Researcher: What surface does this nanobody cover on its target, a DUF4258 domain-containing protein? Here are the sequences.

Target: MQRVRVTRNARKHRVSKHRIVAAMRHCGVPVIQEDGSLYYQGRDTSGRLTEVVAVEADDGDLIITHAMPKEWKR

Starting nanobody: QVQLVETGGGLVQTGGSLRLSCKASGRSILGYAMGWFRQAPGKERDFVAKIGVTGRAITYADSVKGRFTISRDNASNMVYLLMNNLKPEDTAVYYCAAVHDLNVGSVRPEDWEYWGQGTQVTVSS

Folding the sequences together gives this model.
């Protein structure tokens, strides 16, 4: 089973690992960014839209480098 | 509701090569880890190879390491298995499989969500 690992920088917006995983599960198709990272946007367990950035490690783990609730705009 | 269809199987002599293809439809494979499994008659479905969503996390069964290469082309929604230096022991039905990327890392067939119908590979002496 793949593991999700959350970096210290990713914790600065205080989004728990549980909420991060929920947002990733609720994201439709993630985006592979120019630097090779994965960008997710999905609703967490409370329904709040959350963006997550991950790097896929060589062992298949997803290393979360950024996680932040998004403000809803129009 | 990913549909997977394998092609490229056939009969090949020992030492030969084949490239299997797996075309996905219904959804992009951009959220999925992809894998190949195989099943010989009377045996359980065995892990062959898996590849993570970005193509970085690649794992092979020990029995195929150095001979087989898994790859993916996310733009064309395709997964491949290049099989070199084939042996009679490689004779099996080969299956393409997919699982959401949060579940990558399993060699167990029961942890995979979507499966193709399989393509026969037969390696003769």
């Amino acid at each position: 089973m793949q593991r999700v690992r959350v970096t210290r920088n990713a914790r600065k917006h205080r989004v728990s690992k549980h909420r991060i995983v929920a947002a990733m599960r609720h994201c439709g198709v993630p985006v592979i960014q120019e630097d090779g990272s994965l960008y997710y946007q999905g609703r967490d367990t409370s329904g709040r839209l959350t963006e997550v950035v991950a790097v896929e490690a060589d062992d298949g783990d997803l290393i979360i480098t950024h996680a932040m609730p998004k403000e809803w705009k129009r | 509701q990913v549909q997977l269809v394998e092609t490229g199987g056939g009969l090949v002599q020992t030492g030969g090569s084949l490239r299997l293809s797996c075309k996905a439809s219904g959804r992009s494979i951009l959220g999925y880890a992809m894998g190949w499994f195989r099943q010989a008659p009377g045996k359980e479905r065995d892990f062959v190879a898996k590849i993570g969503v970005t193509g970085r996390a690649i794992t092979y069964a020990d029995s195929v390491k150095g001979r087989f290469t898994i790859s993916r082309d996310n733009a064309s929604n395709m997964v491949y298995l290049l099989m070199n230096n084939l042996k009679p022991e490689d004779t099996a039905v080969y299956y393409c499989a997919a699982v959401h990327d949060l579940n990558v890392g399993s060699v167990r067939p029961e942890d995979w969500e979507y499966w193709g119908q399989g393509t026969q590979v037969t390696v003769s002496s």

Modeller: It covers the target's N-terminus, the end of a helix with the loop after it, and an adjoining face of beta strands. Every structure here is computed, and every verdict on binding comes from a prediction rather than a measurement. Numbering runs sequentially along each chain, not by an antibody scheme.

At the start, the binder's CDR1 rests Leu30 on target Val29 and Ile32. In CDR2, Val53 and Thr54 lie against target Leu38 and hydrogen bond to Glu56. CDR3 reaches target Gln2 and Tyr40, and sets its Leu102 against the helix at Met24 and Arg25.

Researcher: The first candidate combines I58T in CDR2 with G105K in CDR3. How does it fare?

Modeller: Predicted affinity rises, making it the current lead. Position 58 only grazes target Asp58 either way, while Lys105 packs against target Met1, which glycine hardly reached. Binder Arg56 also settles on target Asp58, and binder Asn103 hydrogen bonds to target Arg25. However, binder Asp101 loses its bond to target Tyr40 and sits near the like-charged Glu56. The two mutations share the credit.

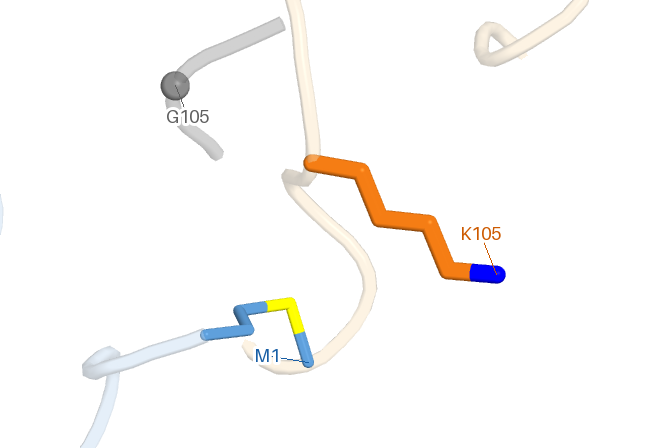
G105K beside target Met1, with the old binder laid onto the new pose, the old residue gray, the new one orange and the target blue. Dashes in these pictures mark polar contacts in a single prediction; only those that persist from model to model count as bonds in the text.

Researcher: What about adding L30A in CDR1 and D101Q in CDR3?

Modeller: That is a better predicted binder, and both mutations carry forward. Ala30 gives up leucine's packing on target Val29 and Ile32. Gln101 removes the negative charge near target Glu56, and both packs against and hydrogen bonds to target Tyr40. Relief of repulsion is a plausible explanation, though the pair changes together.

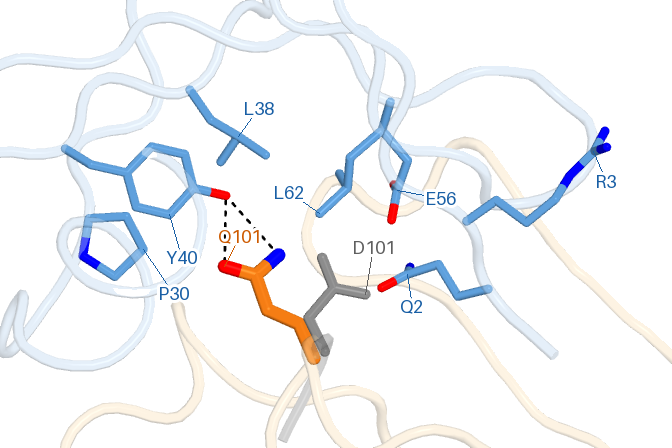
D101Q among target residues including Leu38, Tyr40 and Glu56.

Researcher: And Q101H alone?

Modeller: Predicted affinity increases, so His101 joins the current lead. Histidine hydrogen bonds to and packs on target Tyr40 just as glutamine does, so the contacts don't explain the gain. Its more rigid ring may present a polar group with less loss of freedom.

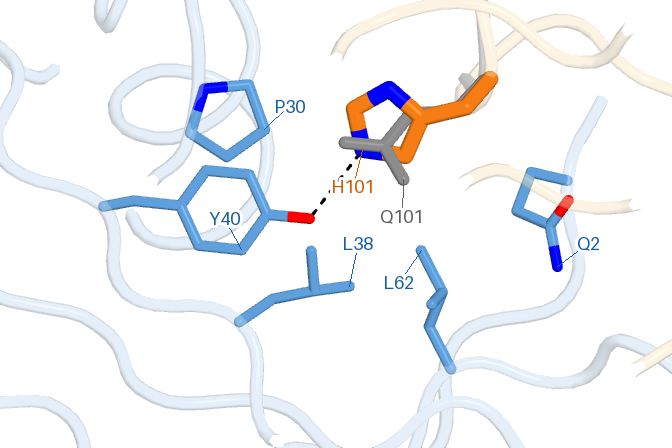
Q101H with target Tyr40, Leu38 and Leu62.

Researcher: Suppose we pair G55S in CDR2 with H101Q.

Modeller: The pair is expected to hurt, so the lead stands. Gln101 keeps the target Tyr40 contacts and adds packing on Leu62. Ser55 loses glycine's light touch on target Glu56, and binder Arg56 stops bonding to that residue's backbone. Glutamine already trails histidine, so the serine's own cost is unclear.

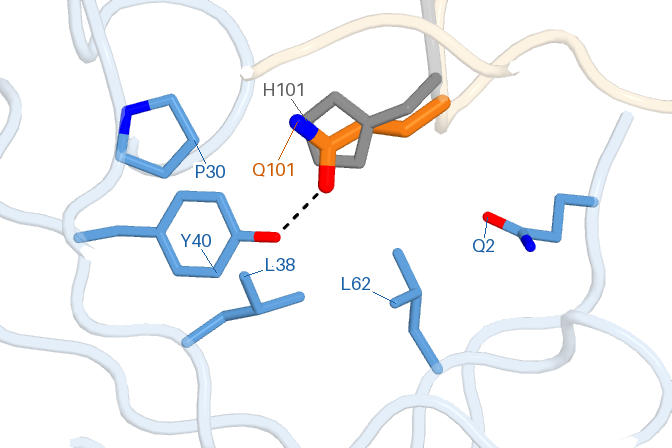
H101Q near target Tyr40 and Leu62.

Researcher: How does H101F compare with the current lead?

Modeller: Predicted affinity falls sharply. Phenylalanine packs on target Met24, Tyr40 and Leu62, but cannot make histidine's hydrogen bond to Tyr40. I infer that this site values a polar partner for the tyrosine hydroxyl above broader hydrophobic contact.

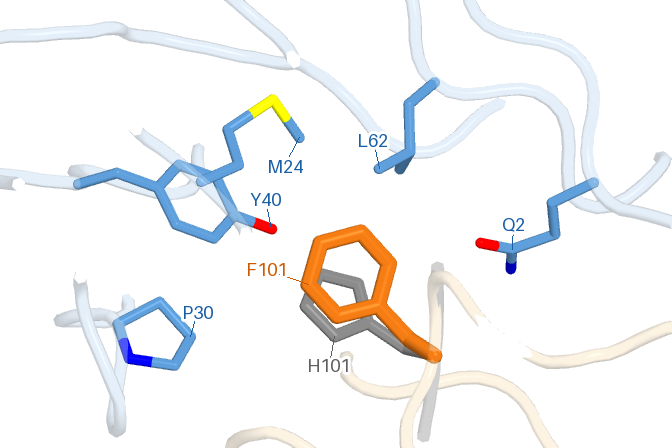
H101F with target Met24, Tyr40 and Leu62.

Researcher: What do G52S in CDR2 and V104L in CDR3 do?

Modeller: They make a poorer predicted binder. Ser52 hydrogen bonds to target Glu56, which glycine only brushed, but binder Val53 loses its backbone bond to that glutamate. Leu104 just skims target Met1 and Gln2, without valine's backbone-to-backbone bond to Gln2. A new side-chain bond apparently doesn't repay the lost main-chain pairing.

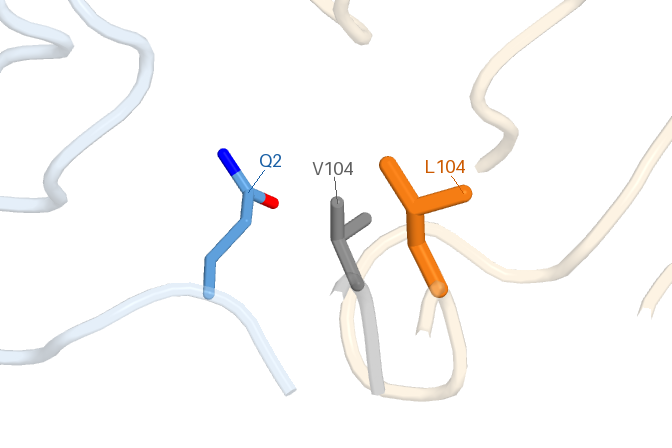
V104L beside target Gln2.

Researcher: Take H101Q with N103R, both in CDR3.

Modeller: Predicted affinity decreases steeply. Gln101 still engages target Tyr40, but Arg103 loses asparagine's bond to target Arg25 and only grazes Arg3. Binder Val104 loses its backbone bond to target Gln2, although binder Lys105 gains a salt bridge with target Asp61. The drop exceeds that for glutamine alone, suggesting that arginine suits this positively charged neighborhood badly.

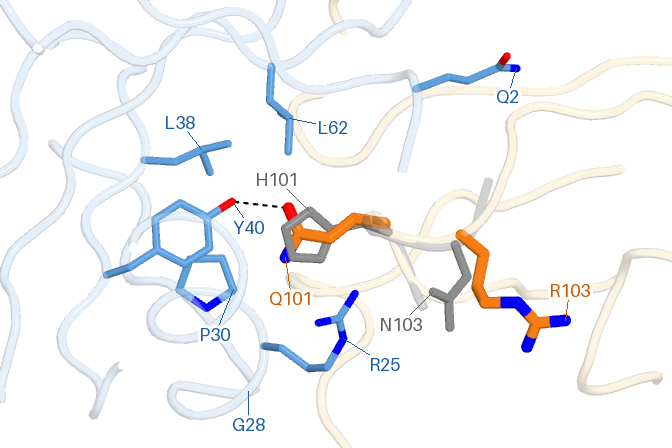
H101Q and N103R with target Gln2, Arg25 and Tyr40.

Researcher: What happens with H101V?

Modeller: It is expected to hurt. Valine packs on target Leu62 but has neither histidine's packing nor its hydrogen bond with Tyr40, and new contacts elsewhere don't compensate. That again points to a polar side chain here. The contacts leave open why valine costs less than phenylalanine.

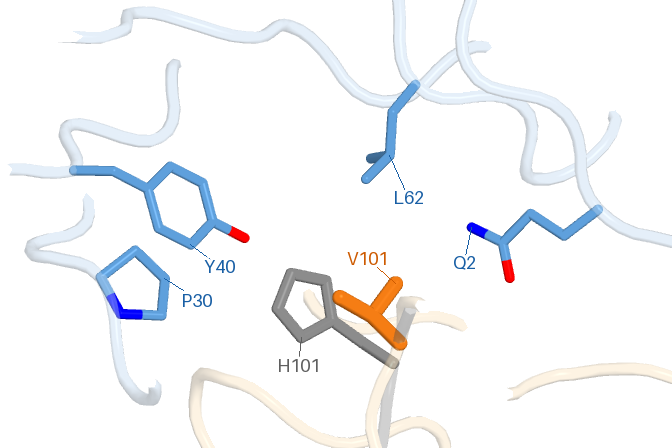
H101V near target Tyr40 and Leu62.

Researcher: How about S28N in CDR1 with N103I?

Modeller: Predicted affinity falls. Asn28 only brushes target Val29, where serine packed. Ile103 cannot hydrogen bond to target Arg25 through its side chain, and binder Val104 again loses its backbone bond to target Gln2. Both replacements of Asn103 come with that loss, so asparagine may help position the loop, though neither is seen alone.

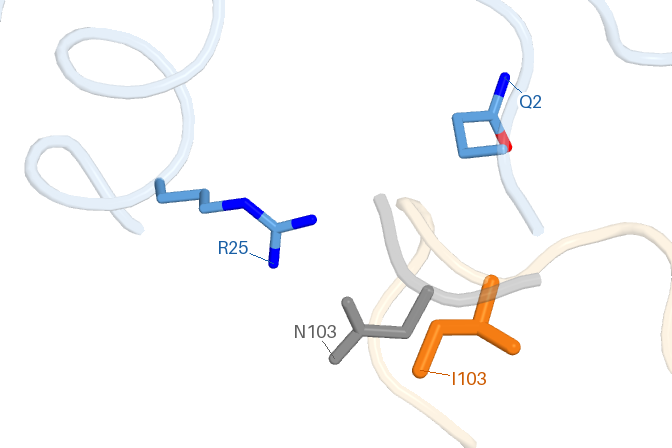
N103I with target Gln2 and Arg25.

Researcher: And G31N in CDR1 with R56Y in CDR2?

Modeller: This candidate is a poorer predicted binder. Where glycine skimmed target Pro30, Asn31 bonds to the backbone of target Gly28 and packs on Val29, while binder Ser28 loses its packing there. Tyr56 finds no stable contact, giving up arginine's bond to the target Glu56 backbone, its packing on Ala57 and Asp58, and its salt bridge with Asp58. Either mutation could be responsible.

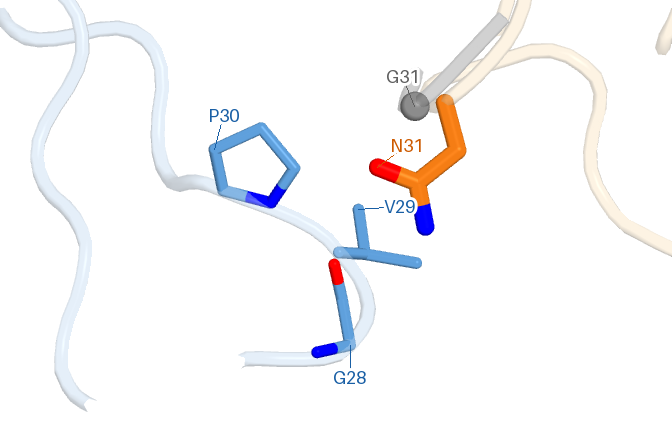
G31N beside target Gly28, Val29 and Pro30.

Researcher: What is the outlook for T54N in CDR2 plus L102Q in CDR3?

Modeller: Predicted affinity decreases greatly, and the binder cannot be placed reliably, so I can only describe what is at stake. Thr54 packs on target Leu38 and hydrogen bonds to Glu56, while Leu102 covers target Met24 and Arg25. Amides in their place probably weaken the nonpolar packing of both loops at once.

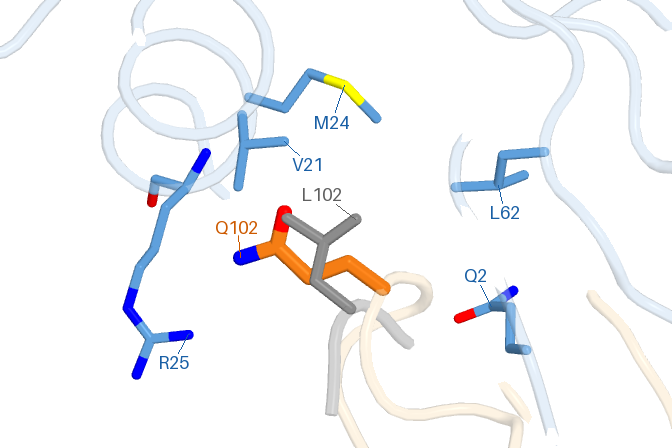
L102Q with target Val21, Met24 and Arg25.

Researcher: What comes of G31S with R56V?

Modeller: Predicted affinity is essentially unchanged, and the lead stays. Ser31 gains a bond to the backbone of target Gly28. Val56 keeps packing on target Asp58 but loses arginine's salt bridge and its bond to the Glu56 backbone. Either those interactions matter little or the serine offsets their loss.

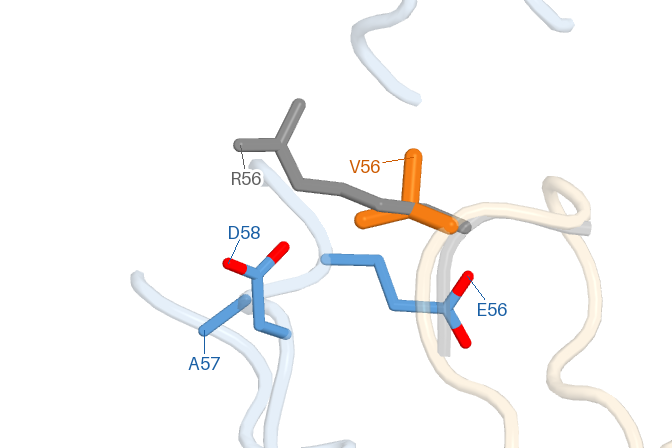
R56V with target Glu56, Ala57 and Asp58.

Researcher: Consider the CDR2 neighbors V53T and T54I.

Modeller: Together they are expected to hurt badly. Thr53 preserves valine's packing on target Leu38 and backbone bond to Glu56. Ile54 still packs on both, but threonine's side-chain and backbone hydrogen bonds to Glu56 are gone. That suggests packing alone is insufficient at 54, though putting a hydroxyl against leucine at 53 may also cost something.

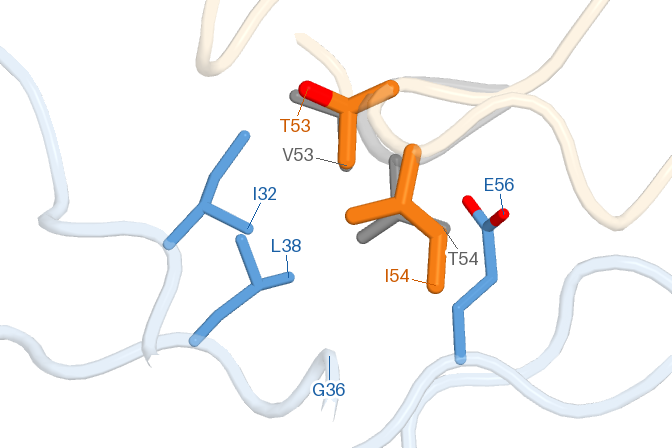
V53T and T54I with target Ile32, Leu38 and Glu56.

Researcher: And V53R with T54E at the same positions?

Modeller: That is a far poorer predicted binder, with no trustworthy pose from which to read contacts. Long, charged side chains replace compact ones that lay on target Leu38. Binder Glu54 would also face target Glu56, presumably turning hydrogen bonding into repulsion.

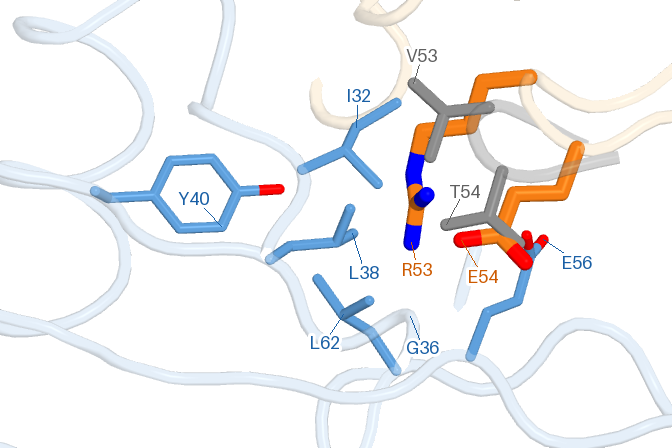
V53R and T54E with target Leu38, Tyr40 and Glu56.

Researcher: Where do T54H and A57Y, both in CDR2, leave us?

Modeller: Predicted affinity falls a long way. His54 packs on target Gly36 and bonds to its backbone, abandoning threonine's hold on Leu38 and Glu56. Tyr57 packs on target Asp59 and Gly60, which alanine only skimmed. Binder Val104 also loses its backbone bond to target Gln2. The larger rings seem to trade central contacts for peripheral ones.

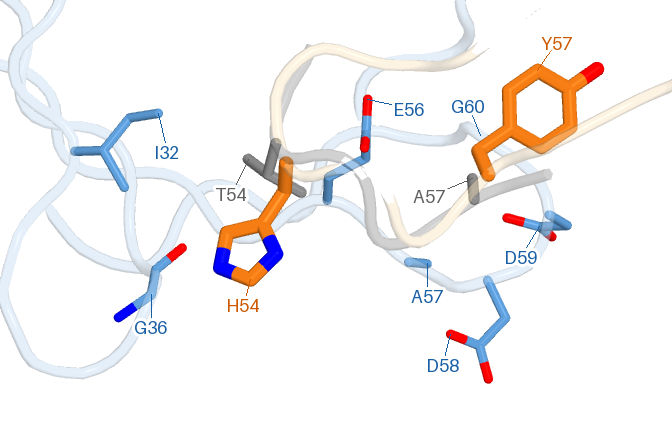
T54H and A57Y with target Gly36, Glu56, Asp59 and Gly60.

Researcher: What does L102E do by itself?

Modeller: Predicted affinity decreases drastically, and no dependable pose emerges. Leucine pairs its backbone with target Gln2 and packs on Met24 and Arg25. Glutamate might look like a partner for that arginine, but the site appears to need nonpolar contact with the methionine and the arginine's aliphatic stem. The earlier candidate with Gln102 fits that reading.

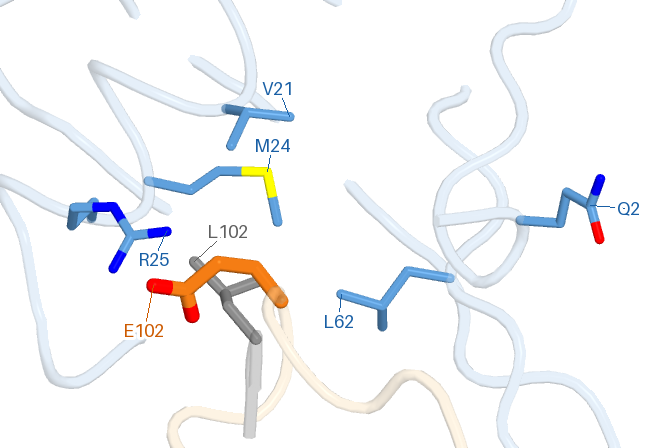
L102E with target Gln2, Met24 and Arg25.

Researcher: And G55L in CDR2?

Modeller: It is expected to hurt severely. Glycine brushes target Glu56, whereas leucine makes no lasting contact. Its binder neighbors shift too: Thr54 stops packing on target Leu38, and Arg56 loses its bond to the target Glu56 backbone, as it does with Ser55. Glycine probably permits a loop shape that residues with side chains adopt less readily.

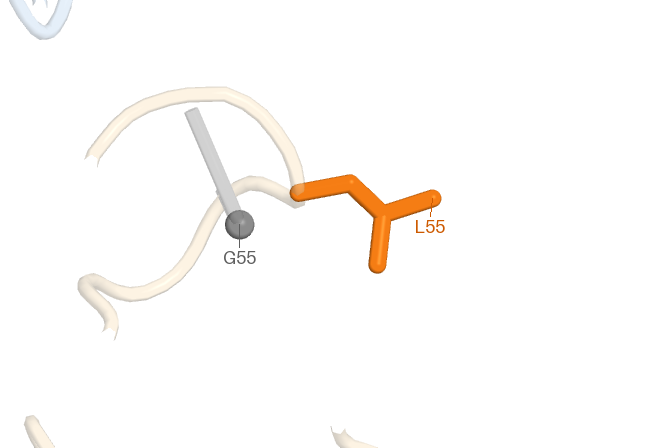
G55L, with no target residue close enough to be drawn.

Researcher: Which design comes out best overall?

Modeller: The third candidate, which differs from the start by L30A, I58T, D101H and G105K. It is a far better predicted binder than the starting nanobody, although confidence in its modelled interface is only moderate.

Final nanobody: QVQLVETGGGLVQTGGSLRLSCKASGRSIAGYAMGWFRQAPGKERDFVAKIGVTGRATTYADSVKGRFTISRDNASNMVYLLMNNLKPEDTAVYYCAAVHHLNVKSVRPEDWEYWGQGTQVTVSS

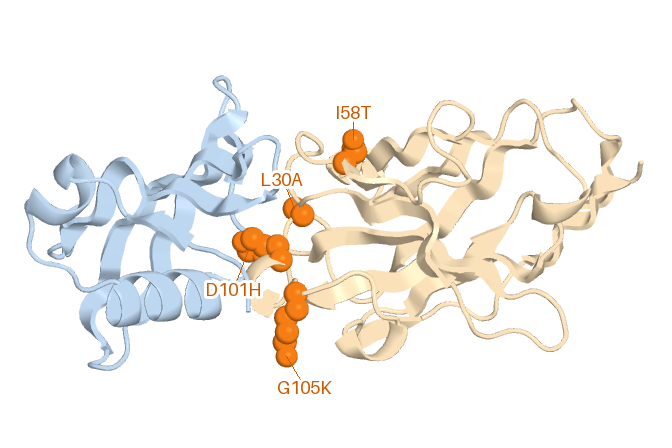
The whole final complex, with the target pale blue, the binder pale orange and the side chains that differ from the start as orange spheres.

Researcher: So what does this target want from a binder?

Modeller: The predictions favor a grip shared between CDR3 and CDR2. In CDR3, position 101 does best with a polar partner for target Tyr40, histidine ahead of glutamine. Position 102 favors hydrophobic leucine against target Met24 and Arg25. Those preferences rest on single mutations. Paired mutations also support keeping Asn103 for its bond to target Arg25 and Val104 for its backbone pairing with target Gln2.

In CDR2, the predictions favor compact Val53 and Thr54 over target Leu38, with threonine's hydroxyl bonding to target Glu56, and glycine at 55 to shape the loop. Binder Arg56 and CDR1, where Ser28 rests on target Val29, look more negotiable.

The changes they disfavor are nonpolar side chains at 101, a carboxylate at 102, bulk at 55 and, less certainly, acids near target Glu56 or large or charged residues at 53 and 54. Extra packing is not expected to pay when it displaces the hydrogen bonds to target Tyr40, Gln2 or the Glu56 side chain.